Biochemist: The target is a DUF6916 domain-containing protein from Chloroflexota: MLDKMTKDSFEPYVNQIFNLDLDGQGLVPLQLTSVVSHPAYSGYQRAAPEGATLRQEGFTLTFRGPTRPALPQRMYNLAHESIGKLDMIFLVPVGEDGHGRIYEAVFN

The starting antibody Fv, numbered sequentially along each chain, is: VH: QVQLLQSGAELVRPGSSVKISCKASGYTFTDHYMHWVKQRPGQGLEWIGQIDPKKGKTHYNGNFRDKATLTADKSSSTAYMHLSSLTSEDSAVYFCARFLSLKNALDYWGQGTLVTVSA VL: DIQMTQSPASLSVSVGETVTITCRASENIIGMLIWYQQKQGKSPQLLVYAASKLADGVPSRFSGSGSGTQYSLKINSLQSEDFGSYYCQHYEYQALTFGAGTKLEIK

Computed backbone of the complex, before any changes:
Amino acid sequence: MLDKMTKDSFEPYVNQIFNLDLDGQGLVPLQLTSVVSHPAYSGYQRAAPEGATLRQEGFTLTFRGPTRPALPQRMYNLAHESIGKLDMIFLVPVGEDGHGRIYEAVFN
Amino acid sequence: QVQLLQSGAELVRPGSSVKISCKASGYTFTDHYMHWVKQRPGQGLEWIGQIDPKKGKTHYNGNFRDKATLTADKSSSTAYMHLSSLTSEDSAVYFCARFLSLKNALDYWGQGTLVTVSA
Amino acid sequence: DIQMTQSPASLSVSVGETVTITCRASENIIGMLIWYQQKQGKSPQLLVYAASKLADGVPSRFSGSGSGTQYSLKINSLQSEDFGSYYCQHYEYQALTFGAGTKLEIK
């Protein structure tokens, strides 16, 4: 399911809460703040086959979470009211400010 | 059907200790953290600590770290709180409450146990 | 640590009135706010979770709202069974913090 998702799967839900299940210790709310596409990594390039060359675009989800807990970099299970389960999401902490901690999930 | 049944009222002397029990029924005891809360007469709620009944791991409010000890017995589905070196400031109603992780909330509470510390 | 400032401390009101109780967090808590009701001589009961979601069986005259650092519990058309104390609570991963409470009394 995740391998079929695109930027458009998430873009309608910017500013909405995704809940991270912290192994029975409660839900950690993560607000989706942006969905940004990026080109596929082009270090490998083939000549297009006849009729199609498909460059799959990657995208990055950015989340804002509470100051506590500080979530370490790992796979997490998330859920959204409309999207449903989002299992095995690799979250990377990328910063913090006075308003919370910032995390990214990159889809290549 | 979820029920938390606490042990009865305690009248104790200063310097002694007391152990309060909280027997859980109607759910899988080891699937939910148990919390303990203090309420002095006419006053608000004060969080004491939590226990993971599956692994026995605890976390305490710093004000209670030298006062309260939380344990759990999986075989009897019972959580316990031991209060030591009692003073009059420990006179209160003590509640156990089940943590529901899907709501970040204490969804079921015991009936409370009154502890009265009297010289 | 995150502190919860609840106001007012007490409120005298009549049946049928509308009441608002507030809870302010010292930091952005992203809707991690719970409301409990405690009737005189009883255990607290879960009223609202996730700032705005009603627990099962809670009448629709109760509503929770807020975001960031400011949260409210509103009771429309107060009923006689609504008198008691109300507490906000924040879950701070492996710890809980209660507001000081609001006592709602008959005028």

Structural biologist: All the structures and binding outcomes here are computed predictions, not measurements.

Biochemist: The first mutant has light I30M, M32F and Y91D. Ile30 and Met32 lie against the target around Pro29 and Pro66, and Tyr91 hydrogen-bonds to the target's Gln25 backbone. After these replacements, does it bind more or less avidly?

Structural biologist: Far less avidly, the prediction suggests. No reliable pose emerges, so contacts cannot tell us which replacement matters. The starting sequence remains the working design.

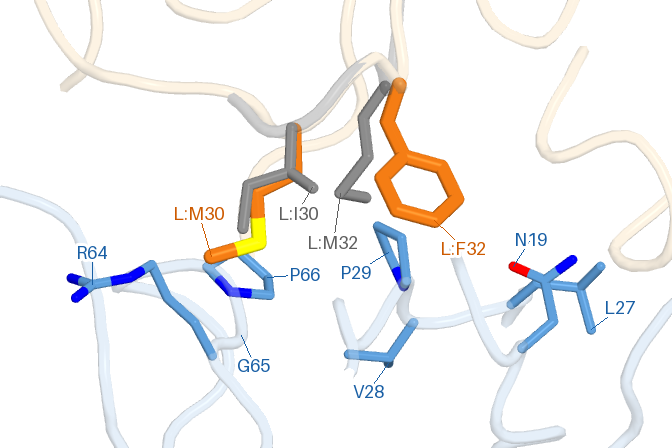
Light I30M and M32F laid onto the earlier pose near target Pro29, Arg64 and Pro66, with old side chains gray, new ones orange and target residues blue. Only one of the repeated predictions is pictured each time, with dashes for its possible hydrogen bonds; some don't hold up in repeat predictions, and the text doesn't count them.

Biochemist: Heavy Tyr33 rests on target Gln25, light Gly31 has no steady contact, and light Glu92 forms a salt bridge with target Arg68. Would heavy Y33W with light G31I and E92Q make the binder better?

Structural biologist: Probably, yes, and this becomes the working design. The modelled pose shifts: light Ile31 meets target Ile17, light Gln92 touches target Pro66 and hydrogen-bonds to the Arg68 backbone, and heavy Trp33 only grazes target Gly24. Heavy Asn104 leaves target Leu27 and joins heavy Ser101 in bonding to target Asn19. The new hydrophobic contact and hydrogen bonds may both help, but no replacement can be credited alone.

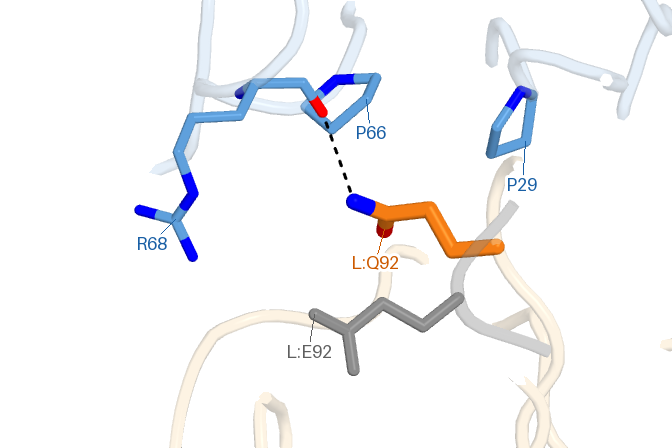
Light E92Q near target Pro29, Pro66 and Arg68, with the old binder laid onto the new pose.

Biochemist: Heavy Ser101 now bonds to target Asn19, and heavy Leu102 skims target Glu81. Light Met32 touches target Ile17 and Pro29, while light Lys53 engages target Gln16 and Glu81. Should heavy S101N and L102H with light M32R and K53R keep, gain or lose binding?

Structural biologist: They are expected to lose a great deal. Heavy Asn101 and light Arg53 preserve the old bonds, and heavy His102 meets target Glu81. But light Arg32 trades target Ile17 for Pro66, and two links break: light Glu27 to target Arg68, and light Tyr93 to target Leu27. A charge may suit that hydrophobic patch poorly.

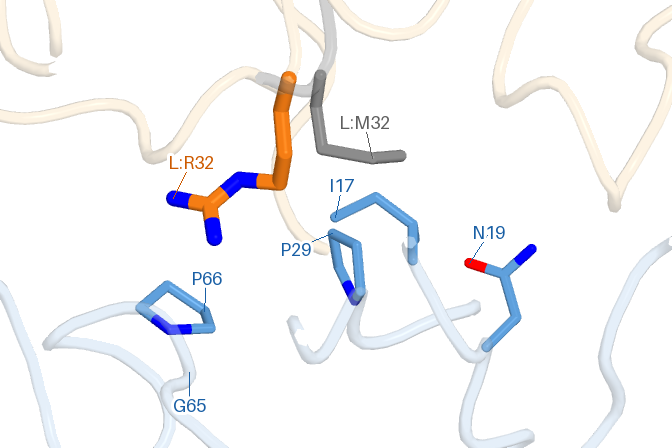
Light M32R beside target Ile17, Pro29 and Pro66.

Biochemist: Heavy Phe99 sits on target Leu27, and heavy Leu102 brushes target Ala79, His80 and Glu81. True or false: heavy F99Y with L102F would outperform the working design.

Structural biologist: False, it is predicted to fall far short. Heavy Tyr99 keeps the contact and Phe102 settles against those three residues, yet heavy Asn104 loses its hydrogen bond to target Asn19. Perhaps the extra packing cannot repay that loss.

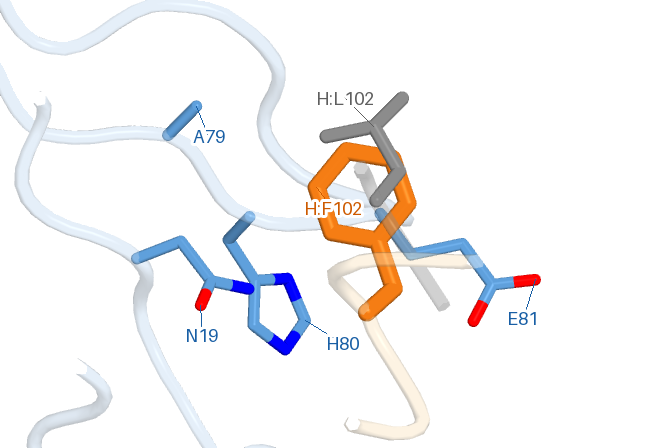
Heavy L102F beside target Ala79, His80 and Glu81.

Biochemist: Take heavy F99Y again, over target Leu27, with light Y49I, which replaces a framework tyrosine hydrogen-bonded to target Glu81. Would you expect a looser hold?

Structural biologist: Yes, the predicted hold loosens. Light Ile49 has no hydroxyl to offer and hardly reaches target Glu81. Heavy Lys103 picks up a salt bridge there, but hydrogen bonds to target Asn19 and Gln16 disappear, which may outweigh it.

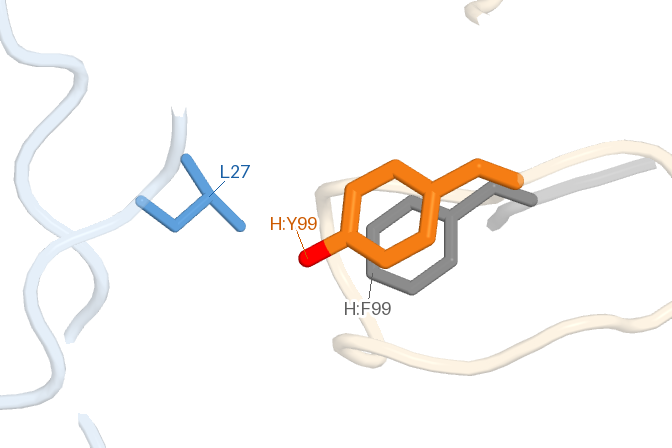
Heavy F99Y beside target Leu27.

Biochemist: Weaker or stronger: heavy F99R with light I31M, replacing the residues on target Leu27 and Ile17 respectively?

Structural biologist: Weaker, by prediction. Light Met31 still covers target Ile17, but heavy Arg99 scarcely meets target Leu27, and heavy Asn104 again loses target Asn19. Charged arginine is probably a poorer partner for leucine than phenylalanine is.

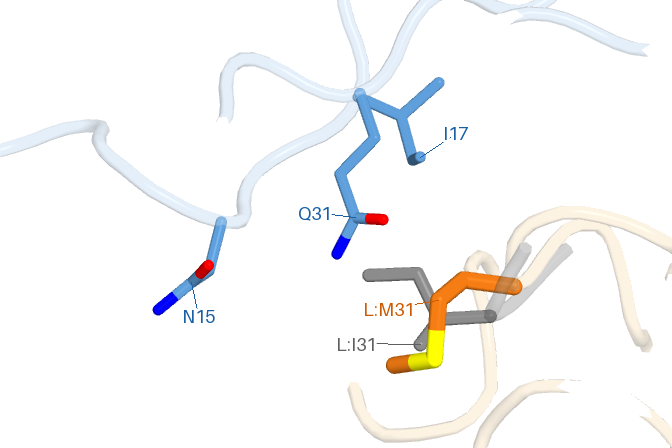
Light I31M near target Asn15, Ile17 and Gln31.

Biochemist: Next come heavy F99Y, S101R and N104P with light Y49M. The old heavy residues hold target Leu27 and Asn19, and the light tyrosine holds target Glu81. Does this mutant bind more or less avidly?

Structural biologist: Less avidly, as modelled. Heavy Arg101 gains a salt bridge to target Asp21, but heavy Pro104, unable to donate a hydrogen bond, merely rests on target Asn19. Light Met49 has no steady contact, and light Gln92 loses target Pro66 and Arg68. Those losses plausibly exceed the gain.

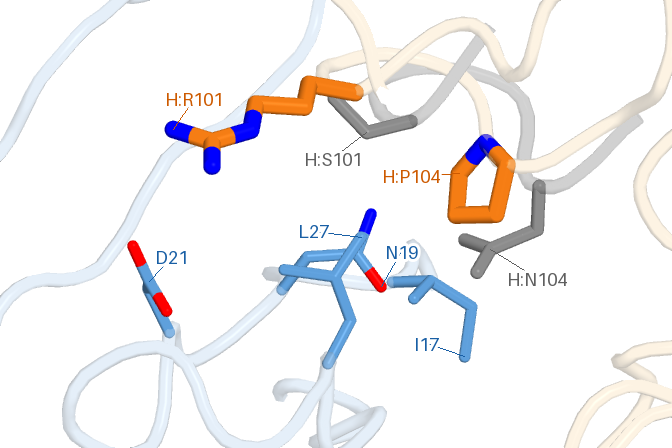
Heavy S101R and N104P near target Asn19, Asp21 and Leu27.

Biochemist: In CDR-L1, Glu27 pairs with target Arg68, and Ile30 lies across target Gln31, Arg64, Gly65 and Pro66. Would light E27I with I30V improve the binder?

Structural biologist: Probably not; the prediction is much worse. Light Ile27 forfeits the salt bridge, and the shorter Val30 reaches only target Gln31 and Arg64. Lost charge pairing and thinner packing could both contribute.

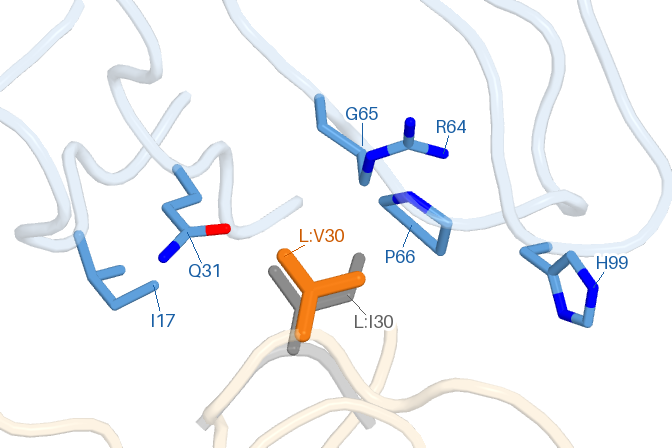
Light I30V near target Gln31, Arg64, Gly65 and Pro66.

Biochemist: Light I30T alters that same isoleucine, and heavy L102F replaces the leucine loosely touching target Ala79 to Glu81. Together, do they keep, gain or lose binding?

Structural biologist: They are expected to lose binding. The pose moves, placing light Thr30 on target Ile17 and Pro29, with heavy Phe102 just brushing target Leu27. Both CDR-H3 hydrogen bonds to target Asn19 vanish, a likely cost.

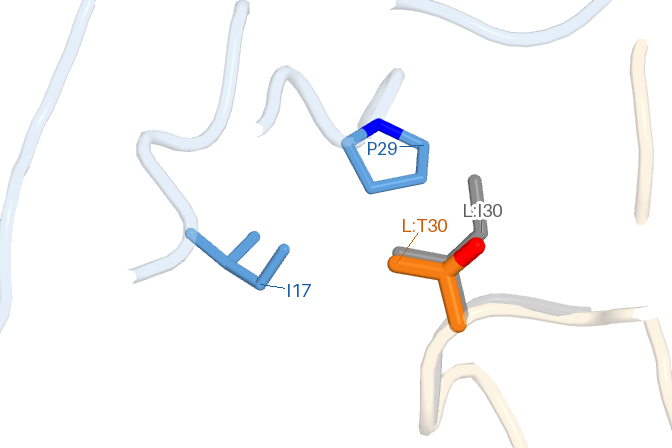
Light I30T near target Ile17 and Pro29, with the old binder laid onto the new pose.

Biochemist: Light Tyr93, in CDR-L3, touches target Leu22, Gln25, Gly26, Val28 and Pro69, and pairs backbones with Leu27. True or false: light Y93G, with L102I at the loosely contacting heavy leucine, would outperform the working design.

Structural biologist: False, it is computed to underperform. Light Gly93 only grazes target Gln25, heavy Ile102 only grazes target Leu27, and both bonds to target Asn19 go. Removing the ring probably leaves a broad surface uncovered.

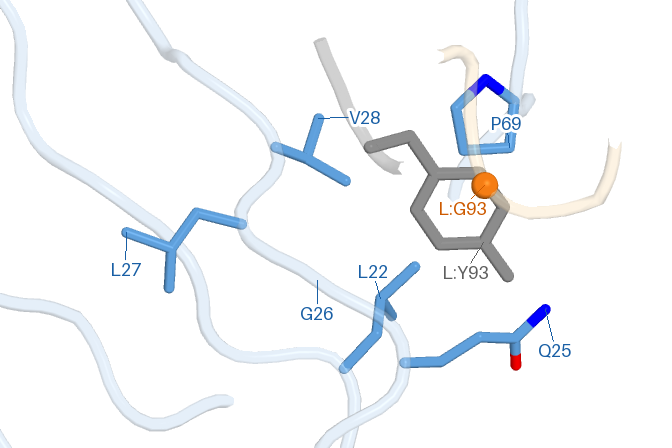
Light Y93G near target Leu22, Gln25, Val28 and Pro69.

Biochemist: Light I31N, Q92W and Y93M replace that tyrosine and the residues on target Ile17, Pro66 and Arg68. Would you expect the hold to loosen?

Structural biologist: Yes, the predicted hold loosens greatly. Without a dependable pose, the new contacts are unknown, and I cannot apportion the loss.

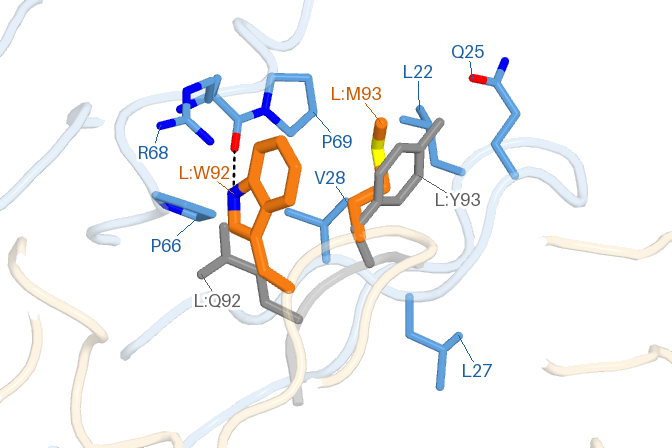
Light Y93M and Q92W with target Leu22, Pro66, Arg68 and Pro69.

Biochemist: Light Ile30 covers the target's Arg64 region, and light Gln94 hydrogen-bonds to the target's Gln25 backbone. Weaker or stronger: light I30T with Q94L?

Structural biologist: Weaker, as computed. Light Thr30 retains only target Arg64, Leu94's side chain cannot hydrogen-bond, and neighboring Tyr93 loses its backbone pairing with target Leu27. Both loops seem less well seated.

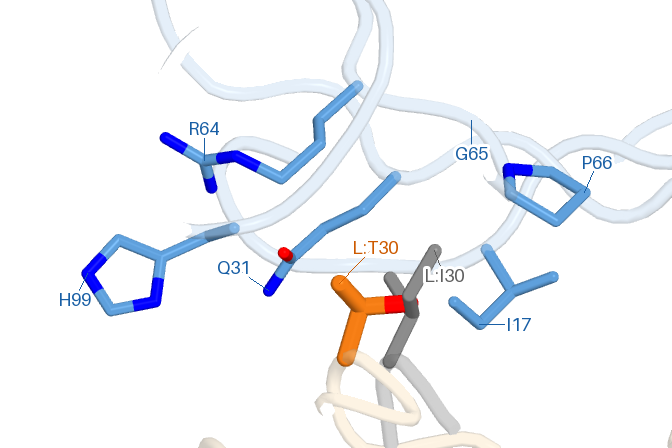
Light I30T near target Gln31, Arg64 and Pro66.

Biochemist: Heavy Asn104 bonds to target Asn19, while light Ile30 and Tyr93 cover the patches around target Arg64 and Leu22. After heavy N104Q with light I30D and Y93M, is binding more or less avid?

Structural biologist: Much less avid, according to the prediction. The pose is too uncertain to interpret, though disturbing three contacting loops together may be too much.

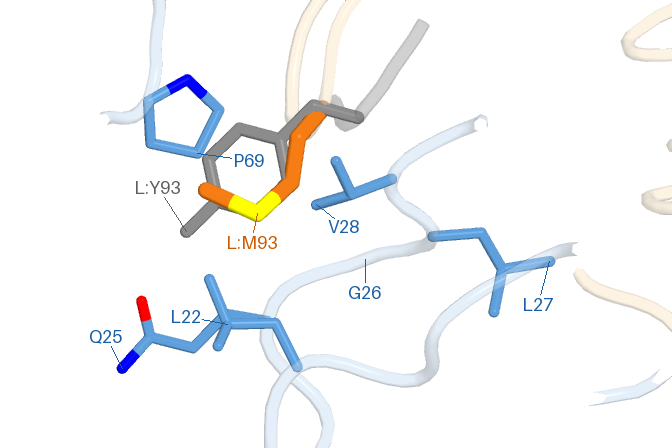
Light Y93M with target Leu22, Gln25, Val28 and Pro69.

Biochemist: Would light E27F with Y93T make a better binder? They replace the partner of target Arg68 and the ring spanning target Leu22, Val28 and Pro69.

Structural biologist: Probably not; it looks far worse in the model. Light Phe27 finds no steady partner. Light Thr93 bonds to the target's Leu27 backbone but packs against Gly26 alone, and light Gln92 loses its contacts. A smaller footprint and the release of target Arg68 are plausible causes.

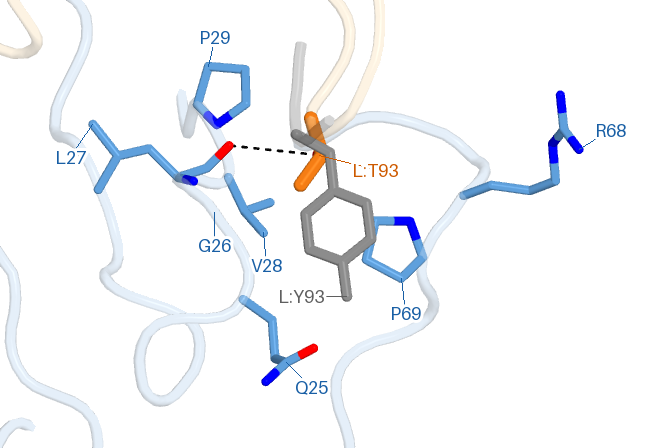
Light Y93T near target Gly26, Leu27 and Pro69.

Biochemist: Light Ile31 and Met32 share target Ile17, Met32 also touches target Pro29, and Tyr93 lies along the target's Leu27 strand. Should light I31M, M32P and Y93Q keep, gain or lose binding?

Structural biologist: A large loss is predicted, with no trustworthy pose to explain it. Proline might distort CDR-L1, and the aromatic ring is missing again, but that is conjecture.

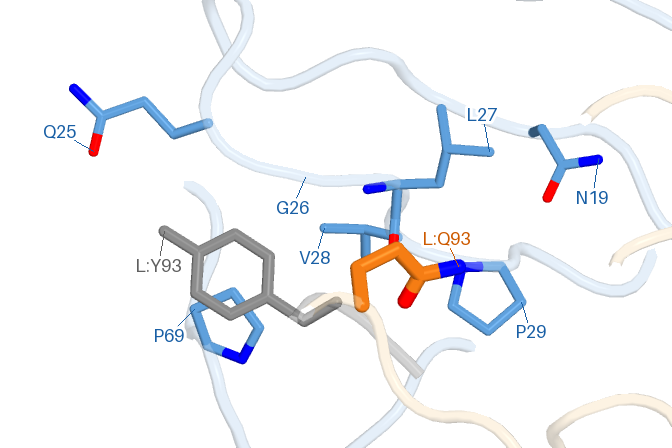
Light Y93Q laid onto the earlier pose near target Gln25, Leu27 and Pro69.

Biochemist: Heavy Lys103 just reaches target Glu81, and light Met32 spans target Ile17 and Pro29. True or false: heavy K103N with light M32I would beat the working design.

Structural biologist: False, it is predicted to do worse. The pose shifts, heavy Asn103 has no steady contact, light Ile32 keeps only target Pro29, and both bonds to target Asn19 break. Flexible methionine may fit here better than branched isoleucine.

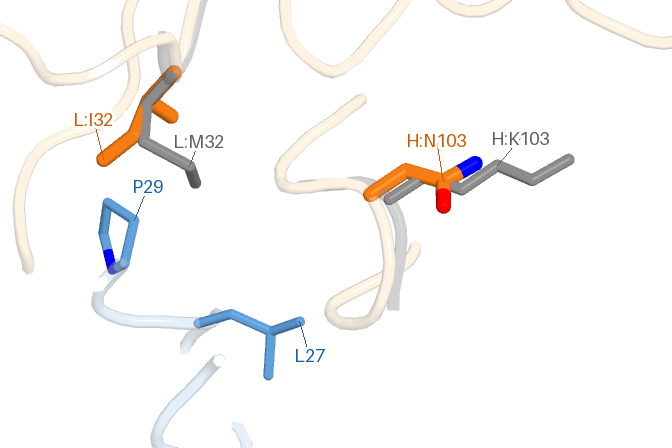
Light M32I and heavy K103N with target Leu27 and Pro29, the old binder laid onto the new pose.

Biochemist: Heavy Lys54, in CDR-H2, has no steady contact, while light Asn28 touches and hydrogen-bonds to target His99. Would you expect heavy K54E with light N28Y to loosen the hold?

Structural biologist: No, the predicted hold tightens, and both enter the working design. Light Tyr28 lies against target His99 without the hydrogen bond, and heavy Leu102 settles on target Ala79. An aromatic ring may suit histidine better. Heavy Glu54 has no steady contact either, but its reversed charge could still contribute.

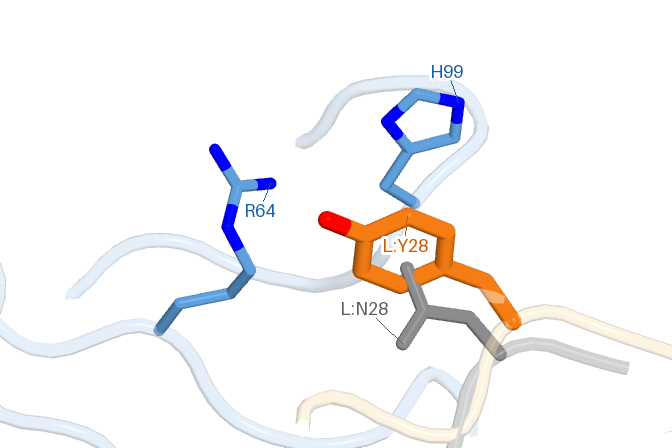
Light N28Y near target Arg64 and His99.

Biochemist: Heavy Ser101 contacts target Asn19 and Leu27. Light Tyr28 rests on target His99, light Ile30 covers target Gln31, Arg64 and Gly65, and light Ala95 has no steady partner. Weaker or stronger: heavy S101R with light Y28F, I30H and A95T?

Structural biologist: Stronger, by prediction, and all four are kept. Heavy Arg101 preserves both contacts and adds a salt bridge to target Asp21. Light His30 packs against target Gln31 and Arg64 while hydrogen-bonding to the backbones of Gly65 and His99. Light Phe28 stays on target His99, light Thr95 remains unengaged, and light Tyr91 gains a bond to the target's Leu27 backbone. The added polar contacts probably help, though no replacement is isolated.

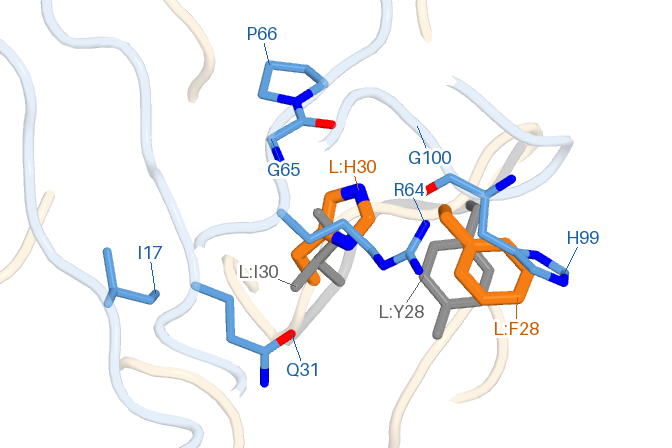
Light I30H and Y28F near target Gln31, Arg64, Gly65 and His99.

Biochemist: Which design is best overall?

Structural biologist: That last mutant, predicted to bind far better than the start, with moderate confidence in its interface: VH: QVQLLQSGAELVRPGSSVKISCKASGYTFTDHWMHWVKQRPGQGLEWIGQIDPEKGKTHYNGNFRDKATLTADKSSSTAYMHLSSLTSEDSAVYFCARFLRLKNALDYWGQGTLVTVSA VL: DIQMTQSPASLSVSVGETVTITCRASEFIHIMLIWYQQKQGKSPQLLVYAASKLADGVPSRFSGSGSGTQYSLKINSLQSEDFGSYYCQHYQYQTLTFGAGTKLEIK

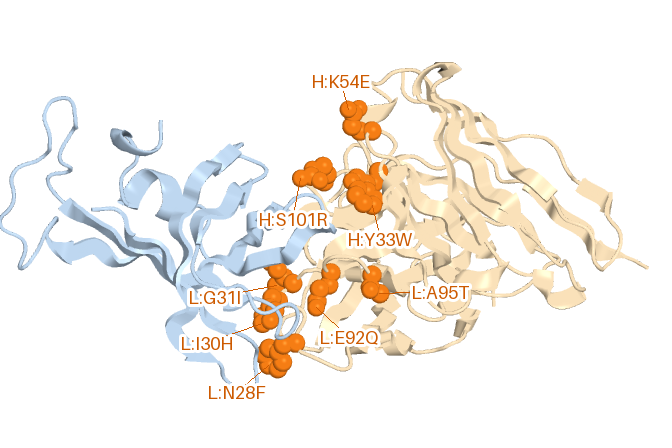
The final complex, with the target pale blue, the binder pale orange and side chains that differ from the start as orange spheres.

Biochemist: What does this target want from a binder?

Structural biologist: The predictions favor hydrophobic packing supported by specific polar bonds, though every mutant combines replacements, so individual preferences are inferred. On the light chain, they favor Tyr93 spread over target Leu22 and Pro69, nonpolar Ile31 and Met32 on target Ile17 and Pro29, and an aromatic residue at 28 against target His99. Light position 30 seems suited to histidine, which both packs and hydrogen-bonds; valine, threonine, aspartate and methionine appear only in poorer mutants.

On the heavy chain, they favor Phe99 on target Leu27, Asn104 bonded to target Asn19, and Arg101 paired with target Asp21. That arginine also appears in a poorer mutant, so its salt bridge seems insufficient when other contacts go.

They also favor keeping the light chain's polar partners: Glu27 and Gln92 for target Arg68, Tyr49 and Lys53 for target Glu81, and Gln94 for the target's Gln25 backbone. They argue against removing the ring at light 93, putting charge at light 32 or heavy 99, and giving up the hydrogen bonds to target Asn19 for extra bulk.